# A nanobody against the mixed surface of a Paracoccus N-acetyltransferase

This site on an N-acetyltransferase from Paracoccus sets acidic side chains among aromatic rings and aliphatic patches. Covering the nonpolar surface is generally favorable, but burying a carboxylate costs energy unless a hydrogen bond or an opposite charge replaces the water it loses. A nanobody must meet both demands with a few loops.

The structures and the effects on binding are computational predictions, not measured in any experiment.

The target sequence: MPDYHFRPVDRDDLPMLAEWLRDPLVAEWWPVPDHQLTLVTEDLDRAVMRQFIALHGEKPVGYAQCYPAHHWPAPHFHDLPPDTIAIDVFGAPEGRGHGGAWLRALGDLLLRETSLLVIDPSPDNRRAIRAYEKAGFTGDTVRLDSEGQSVRIMTRLR

The starting nanobody, of 120 residues: QLQLVESGGGLVQAGGSMRLSCAASGTIEGYRMGWHRQAPGKQRELVARILADLIQYDDSVKGRFTISRDNTKNTVYLQMNSLKVEDTAVYYCAAAELRRGGGSFGTVYWGQGTQVTVSS

Predicted complex (target, then binder):
Amino acid sequence: MPDYHFRPVDRDDLPMLAEWLRDPLVAEWWPVPDHQLTLVTEDLDRAVMRQFIALHGEKPVGYAQCYPAHHWPAPHFHDLPPDTIAIDVFGAPEGRGHGGAWLRALGDLLLRETSLLVIDPSPDNRRAIRAYEKAGFTGDTVRLDSEGQSVRIMTRLR
Amino acid sequence: QLQLVESGGGLVQAGGSMRLSCAASGTIEGYRMGWHRQAPGKQRELVARILADLIQYDDSVKGRFTISRDNTKNTVYLQMNSLKVEDTAVYYCAAAELRRGGGSFGTVYWGQGTQVTVSS
Repeated sequence: MPDYHFRPVDRDDLPMLAEWLRDPLVAEWWPVPDHQLTLVTEDLDRAVMRQFIALHGEKPVGYAQCYPAHHWPAPHFHDLPPDTIAIDVFGAPEGRGHGGAWLRALGDLLLRETSLLVIDPSPDNRRAIRAYEKAGFTGDTVRLDSEGQSVRIMTRLR
Repeated sequence: QLQLVESGGGLVQAGGSMRLSCAASGTIEGYRMGWHRQAPGKQRELVARILADLIQYDDSVKGRFTISRDNTKNTVYLQMNSLKVEDTAVYYCAAAELRRGGGSFGTVYWGQGTQVTVSS
């Protein structure tokens, strides 16, 4: 029986998150680990960005952040419902290969609050795309983000 | 609000070189800086971008163009060598605020553009 649950990130988690961000498999898609940690740290004081540690039992296995998809300018989300929640994630090294399972569990919780979830990986991030499909996300539409980079729009309905 | 001003554009013969500069009104540390271009009748496209030591080029300019930054002067440069007629475009400087992983959201600041014309 999977025992995934979630708790808010706090400042005591930052050293662990710093180590996860330096993992080459994470840094490939979350580049410049020190800069990414600065962003995560700044968001601790930003209520609109909800930040979670995913736990399997008592073991931290992943990081997730979520926010209203329309809070910041995001042309690639322009036609999504107003209550859409956007999600970004990375996994702990020891949680490798299990990201789909805990993301599915997080999605189940978030869909109690909203009708639609969205996640927007690079189309080249095939590992993440497979994990997101296992978590119940679908869609193959590719759009340009604010910088003109391709992102794949994947959604999950209640 | 970050303001970006491009300079250095103009007319150049094919095979020539040109250096573009982009001066920012404040610190560029923490931004993914980039150069984009738009030829007549085409969509704006990425040319080069830089975040810390991570540099990306469009395939059409690799080996000919070099992006660099000077954080103490809040300036980004594009050195363009071996210019071709198809490099003719308006070149725009961009500063993208990163808030997560490989994608971006939030504000992207753009300059007004500088014309580069490559004559045969």

Residues are numbered sequentially along each chain, without an antibody numbering scheme. Each design is made from and compared with the parent, the best design so far.

## The rim around target Glu147 and Gln149

Design 1 combines R49K in CDR2 with V108L in CDR3. Binder Arg49 forms a salt bridge with target Glu147 and hydrogen-bonds to Gln149, while binder Val108 rests on target Ser146. The design ranks far worse, and the model cannot place it reliably. Lysine keeps the charge but may lack the reach and hydrogen-bonding geometry of arginine, although the larger leucine could also be responsible.

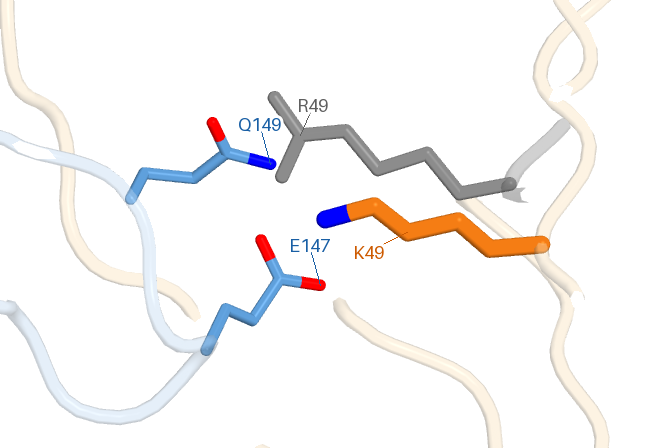
R49K near target Glu147 and Gln149, with the old side chain in gray, the new one in orange and target residues in blue. Here and below, any dashes link polar atoms that lie close in one sampled model; only those that persist from model to model count as bonds in the text.

## CDR3 and the aromatic and acidic center

Design 2 carries R99M and F105V. Binder Arg99 lies against target Trp72, close to the like charge of Arg46, and binder Phe105 contacts target Tyr67 and Trp72. Computed binding goes down. In a shifted pose, Met99 only grazes target Leu39, Val105 meets target Ser146 and Glu147, and binder Arg100 trades its salt bridges to target Asp88 and Asp120 for one to Asp43. Losing the aromatic contacts may let the loop slip.

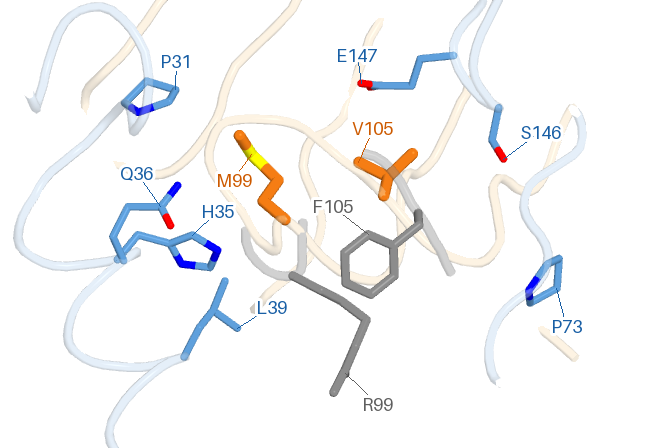
R99M and F105V with target Leu39, Pro73, Ser146 and Glu147.

Design 3 makes G30K in CDR1 and R100S. Binder Gly30 brushes target His35, while binder Arg100 pairs with target Asp88 and Asp120 and hydrogen-bonds to Tyr67. The calculation favors this design, which becomes the parent. Lys30 stays peripheral, but Ser100 hydrogen-bonds to target Asp43 and Gln65. A compact residue may suit this spot well enough to offset the lost salt bridges, though neither change is tested alone.

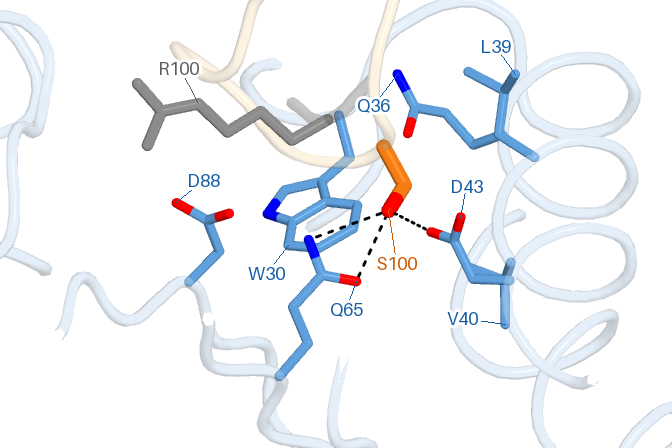
R100S among target Leu39, Asp43, Gln65 and Asp88.

Design 4 introduces K30N and G103N. Binder Lys30 scarcely reaches target His35, and binder Gly103 has no consistent partner. The predicted effect is negative. Asn30 finds no lasting contact, and Asn103 merely skirts target Asp120, Ser122, Asp145 and Val151. The contacts explain little, but losing a positive charge or a flexible glycine could matter.

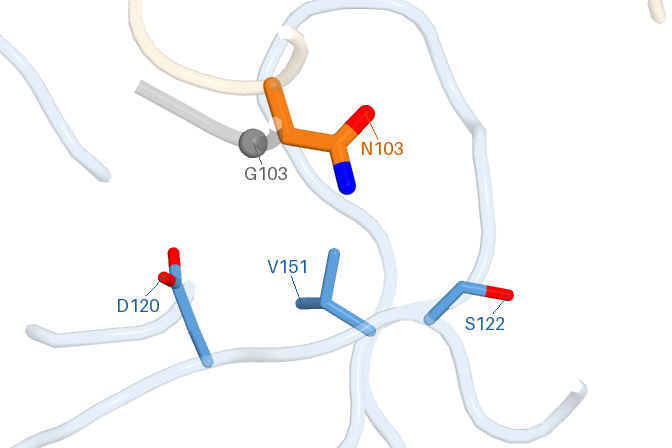
G103N beside target Asp120, Ser122 and Val151.

Design 5 pairs L54K with G101I. Binder Leu54 covers target Pro31 and Val32, and binder Gly101 makes a backbone hydrogen bond to target Gln36. Computed binding falls sharply. Lys54 leaves the nonpolar patch, Ile101 settles against target Trp29 and Pro31, and in the altered pose binder Ser100 loses hydrogen bonds to target Asp43 and Gln65. The new packing apparently cannot make up for what is displaced.

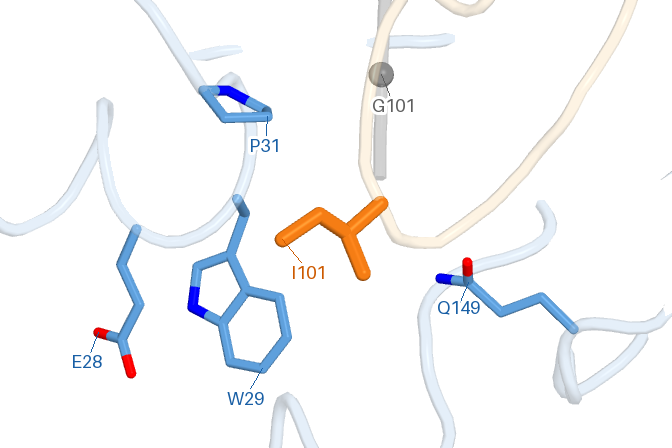
G101I near target Trp29 and Pro31, with the old binder superimposed on the new pose.

Design 6 contains R99S and G102N. Binder Arg99 leans on target Trp72, while binder Gly102 lightly contacts target Trp29 and Trp30. The design underperforms in silico. Ser99 hardly reaches target Leu39, Asn102 makes only glancing contacts, and binder Ser100 loses its bond to target Asp43. The missing Trp72 contact is one plausible cost.

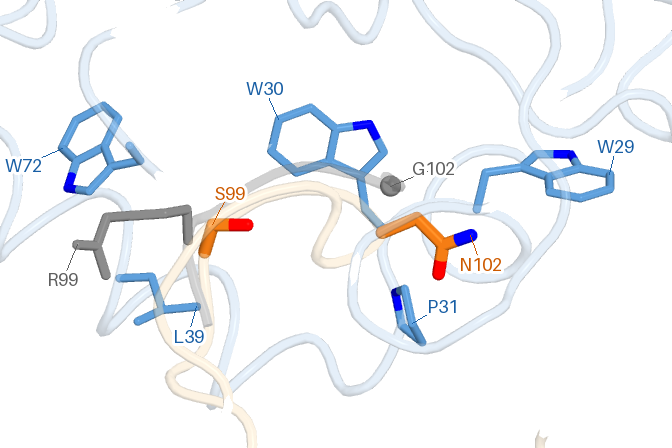
R99S and G102N with target Trp29, Pro31, Leu39 and Trp72.

Design 7 makes R99A alone, shortening the side chain that lies on target Trp72 near Arg46. It ranks worse. Ala99 has only a faint contact with target Leu39. In this parent, the packing or charge of arginine seems to be worth more than relief from the nearby like charge.

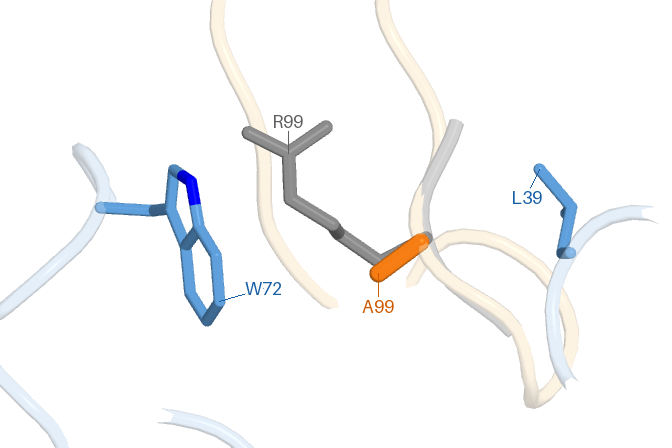
R99A with target Leu39 and Trp72.

Design 8 combines L51V and G101R. Binder Leu51 sits against target Val32 and His35, and the backbone of binder Gly101 bonds to target Gln36. The calculation strongly disfavors the pair and yields no dependable binding geometry. Crowding within CDR3 and reduced CDR2 packing are both possible causes.

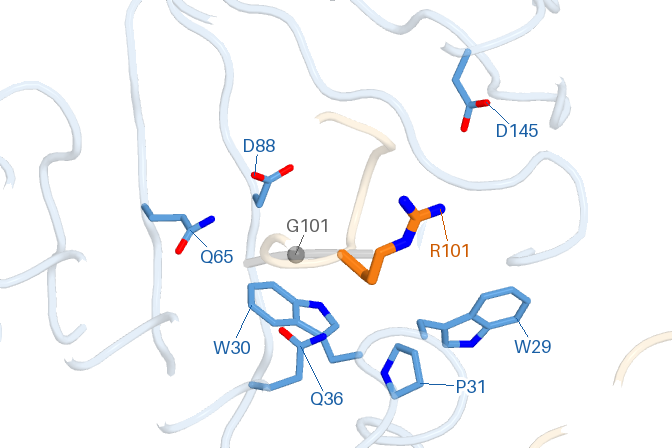
G101R with target Trp30, Gln36, Gln65 and Asp88.

Design 9 has the single change F105R. In the current parent, binder Phe105 only brushes target Trp72 and Pro73. Computed binding goes up, and the change is carried forward. Arg105 lies against target Tyr67, hydrogen-bonds to it and forms a salt bridge with Asp88, while binder Gly106 regains a backbone bond with target Pro73. The likely benefit is that an underused ring gives way to a cation, restoring a partner for the acidic center.

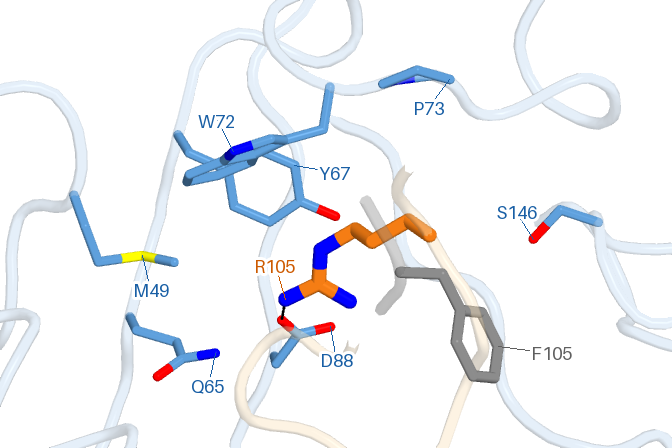
F105R among target Tyr67, Trp72, Pro73 and Asp88.

## The nonpolar patch around target Pro31 and the adjoining helix

Design 10 carries L51N and T107I. Binder Leu51 contacts target Val32 and His35, and binder Thr107 just reaches target Pro73. This design ranks worse. Asn51 hydrogen-bonds to His35 and Ile107 packs against Pro73, but binder Leu54 loses target Val32 and binder Gly106 loses its backbone bond. An exposed hydrogen bond may be a poor exchange for nonpolar cover.

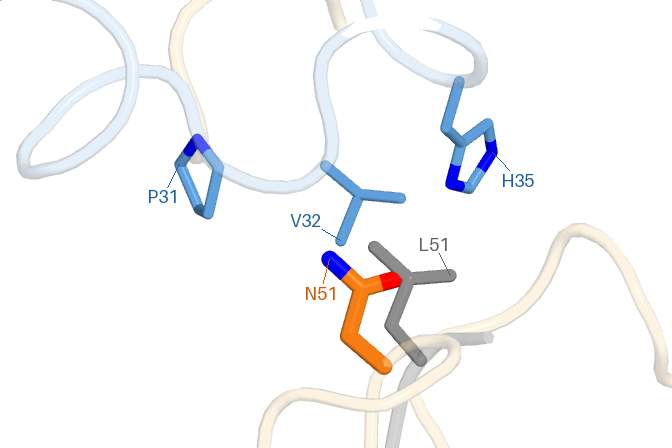
L51N beside target Pro31, Val32 and His35.

Design 11 makes L54Y and S100P. Binder Leu54 covers target Pro31 and Val32, while binder Ser100 touches target Leu39 and bonds to Asp43 and Gln65. The design outperforms the parent in silico and replaces it. Tyr54 covers the same patch, and Pro100 nests among target Trp30, Leu39, Val40, Asp43 and Gln65, keeping the backbone bond to Gln65. Binder Arg99 moves from target Trp72 to Tyr67 and Asp88, as binder Arg105 gives up its hydrogen bond to Tyr67. Proline may both fill a pocket and organize the loop, but its share cannot be separated from that of tyrosine.

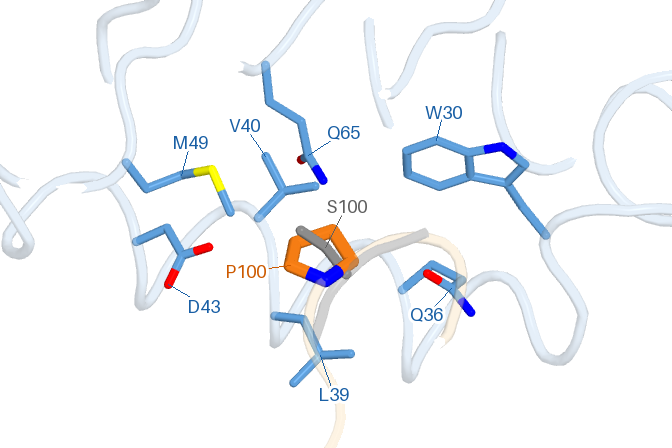
S100P among target Trp30, Leu39, Val40, Asp43 and Gln65.

Design 12 brings together A52V, G102F and S104P. Binder Ala52 and Ser104 graze target Val32 and Ser146, respectively, and binder Gly102 has no stable contact. The predicted effect is positive, and all three changes pass into the parent. Val52 meets target Val32 and His35, Phe102 covers target Pro31, and Pro104 rests against target Asp145 and Glu147. Together, these added surfaces probably outweigh a lost contact between binder His36 and target Glu147.

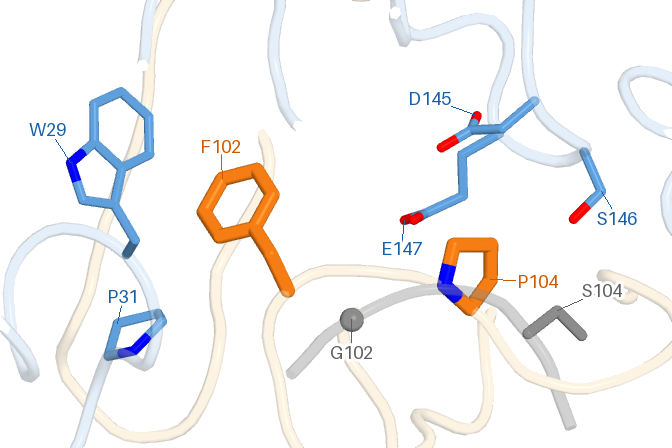
G102F and S104P with target Pro31, Asp145, Ser146 and Glu147.

## The surroundings of target Tyr67 and Asp88

Design 13 pairs R99K with G101L. Binder Arg99 now hydrogen-bonds to target Tyr67 and bridges Asp88 and Asp120, and binder Gly101 retains its backbone bond to target Gln36. Computed binding declines. Lys99 keeps the Asp88 salt bridge but loses Asp120 and the hydrogen bond. Leu101 reaches target Trp30, Asp88, Val89 and Phe90, while binder Pro100 loses Trp30. Leucine may compete with its neighbor for space, and lysine may replace arginine incompletely.

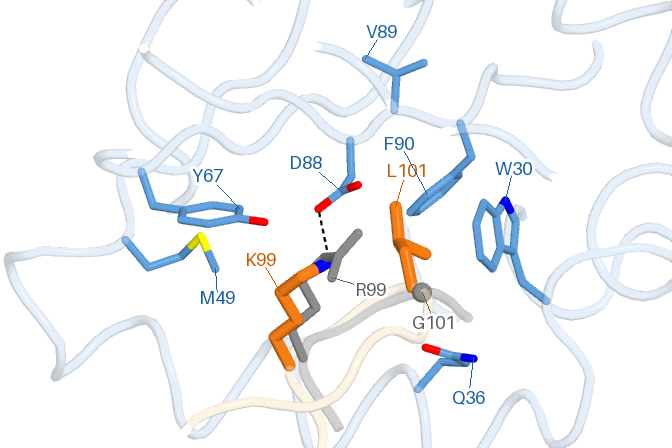
R99K and G101L with target Trp30, Tyr67, Asp88 and Phe90.

Design 14 makes only R99W, replacing the binder's link to target Tyr67, Asp88 and Asp120. It ranks far worse. Trp99 lies against target Met49, Tyr67 and Trp72 but forms no salt bridge. The lost charge pairing and the bulk of a rigid ring may both contribute.

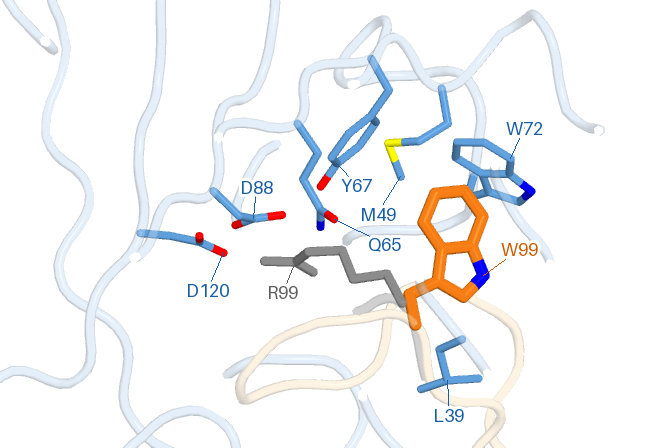
R99W among target Met49, Tyr67, Trp72, Asp88 and Asp120.

Design 15 combines P100R, F102G and T107E. Binder Pro100 fills the pocket between target Trp30 and Gln65, binder Phe102 covers target Pro31, and binder Thr107 skims target Pro73. The predicted effect is strongly negative. Arg100 leaves the pocket to contact target Asp88 and pair with Asp120, while Gly102 and Glu107 make only marginal contacts. The new salt bridge seems insufficient to repay the lost packing.

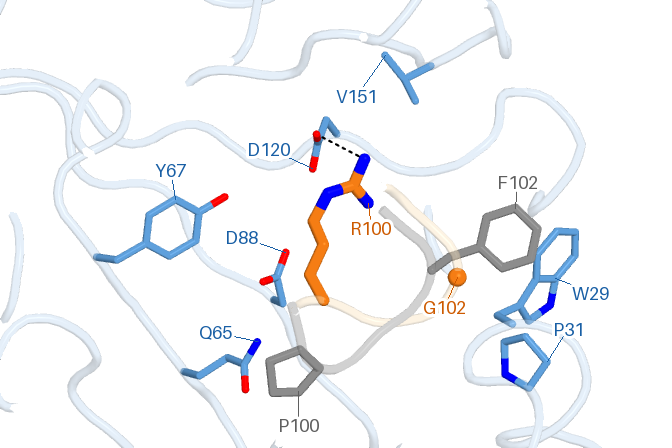
P100R and F102G with target Pro31, Gln65, Asp88 and Asp120.

Design 16 contains P100I and R105Y. Binder Pro100 occupies its pocket, and binder Arg105 now pairs with target Asp43 and lies on Trp72, near Arg46. The design underperforms in silico by a wide margin. Ile100 packs only against target Gln65, Tyr105 keeps Trp72 without the salt bridge, and binder Arg99 loses target Asp120. Nonpolar bulk appears to be no substitute for the combination of proline's shape and arginine's charge.

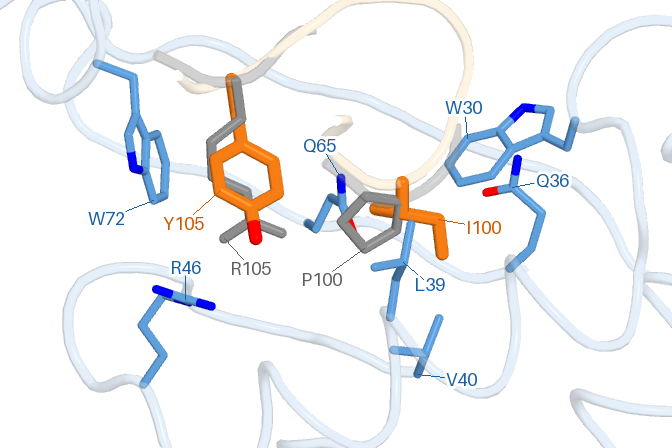
P100I and R105Y with target Trp30, Arg46, Gln65 and Trp72.

Design 17 introduces R99I and P104T. Binder Arg99 engages target Tyr67, Asp88 and Asp120, and binder Pro104 contacts target Asp145 and Glu147. Computed binding is essentially unchanged, so the parent stays. Ile99 meets target Met49, Tyr67 and Trp72, Thr104 hydrogen-bonds to target Ser146, and binder Arg105 gains packing against target Arg46. The salt bridges at binder position 99 thus appear dispensable in this combination. Isoleucine has the same partners as tryptophan in design 14, so those contacts do not explain the difference, which may reflect smaller size or compensation by threonine.

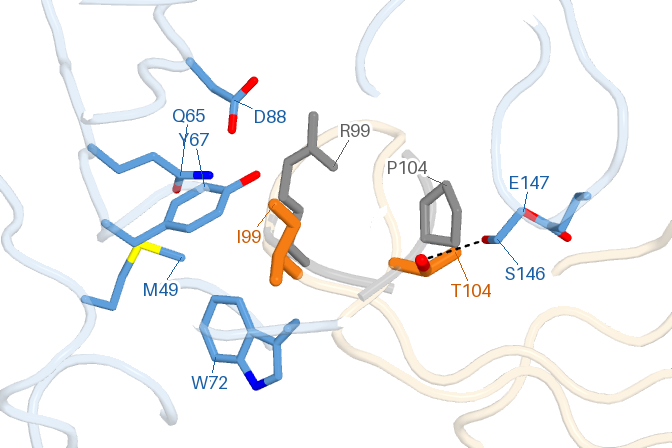
R99I and P104T with target Met49, Tyr67, Trp72 and Ser146.

Design 18 carries R49Y, L98T and G101H. Binder Arg49 pairs with target Glu147 and rests on Gln149, binder Leu98 grazes target Leu39, and binder Gly101 bonds through its backbone to target Gln36. The design is heavily disfavored by the calculation, with no trustworthy pose to inspect. Loss of the rim salt bridge or crowding in CDR3 would each agree with earlier results.

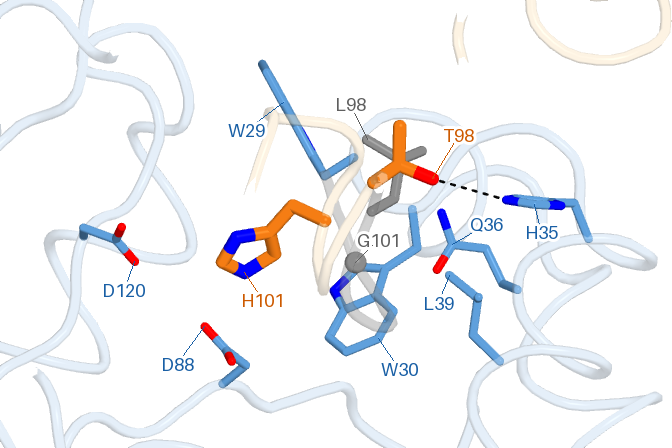
L98T and G101H with target Trp30, His35, Gln36 and Leu39.

## The interface as a whole

Design 12 is the best overall. It ranks far better than the starting nanobody, and its interface is predicted with confidence. It carries G30K, A52V, L54Y, R100P (by way of serine), G102F, S104P and F105R.

Its sequence: QLQLVESGGGLVQAGGSMRLSCAASGTIEKYRMGWHRQAPGKQRELVARILVDYIQYDDSVKGRFTISRDNTKNTVYLQMNSLKVEDTAVYYCAAAELRPGFGPRGTVYWGQGTQVTVSS

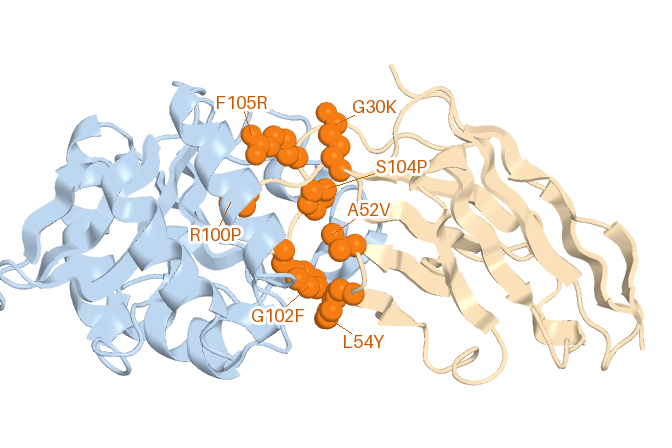
The whole final complex, with the target in pale blue, the binder in pale orange and side chains that differ from the start as orange spheres.

The predictions favor a binder that offers cations to the target's acids and closely fitted packing around them. Binder Arg32 and Arg49 pair with target Glu147, binder Arg99 with target Asp88 and Asp120, and binder Arg105 with target Asp43. Single changes support arginine at positions 99 and 105, although Ile99 is tolerated alongside Thr104.

For packing, the calculation favors nonpolar or aromatic side chains at binder positions 51, 52, 54 and 102, over target Pro31, Val32 and His35. It also favors a compact proline at binder position 100, in the pocket by target Trp30 and Gln65, and accepts another at 104, against the rim. These preferences come from combined changes, so their individual weights are uncertain.

The predictions argue against polar replacements on the CDR2 patch, against replacing binder Arg49, and against either a very short side chain or tryptophan at position 99. They also favor keeping binder Gly101, since every design that enlarges it ranks worse, though always with another change present. Added contacts are a poor guide to computed binding when they come at the expense of those their neighbors already make.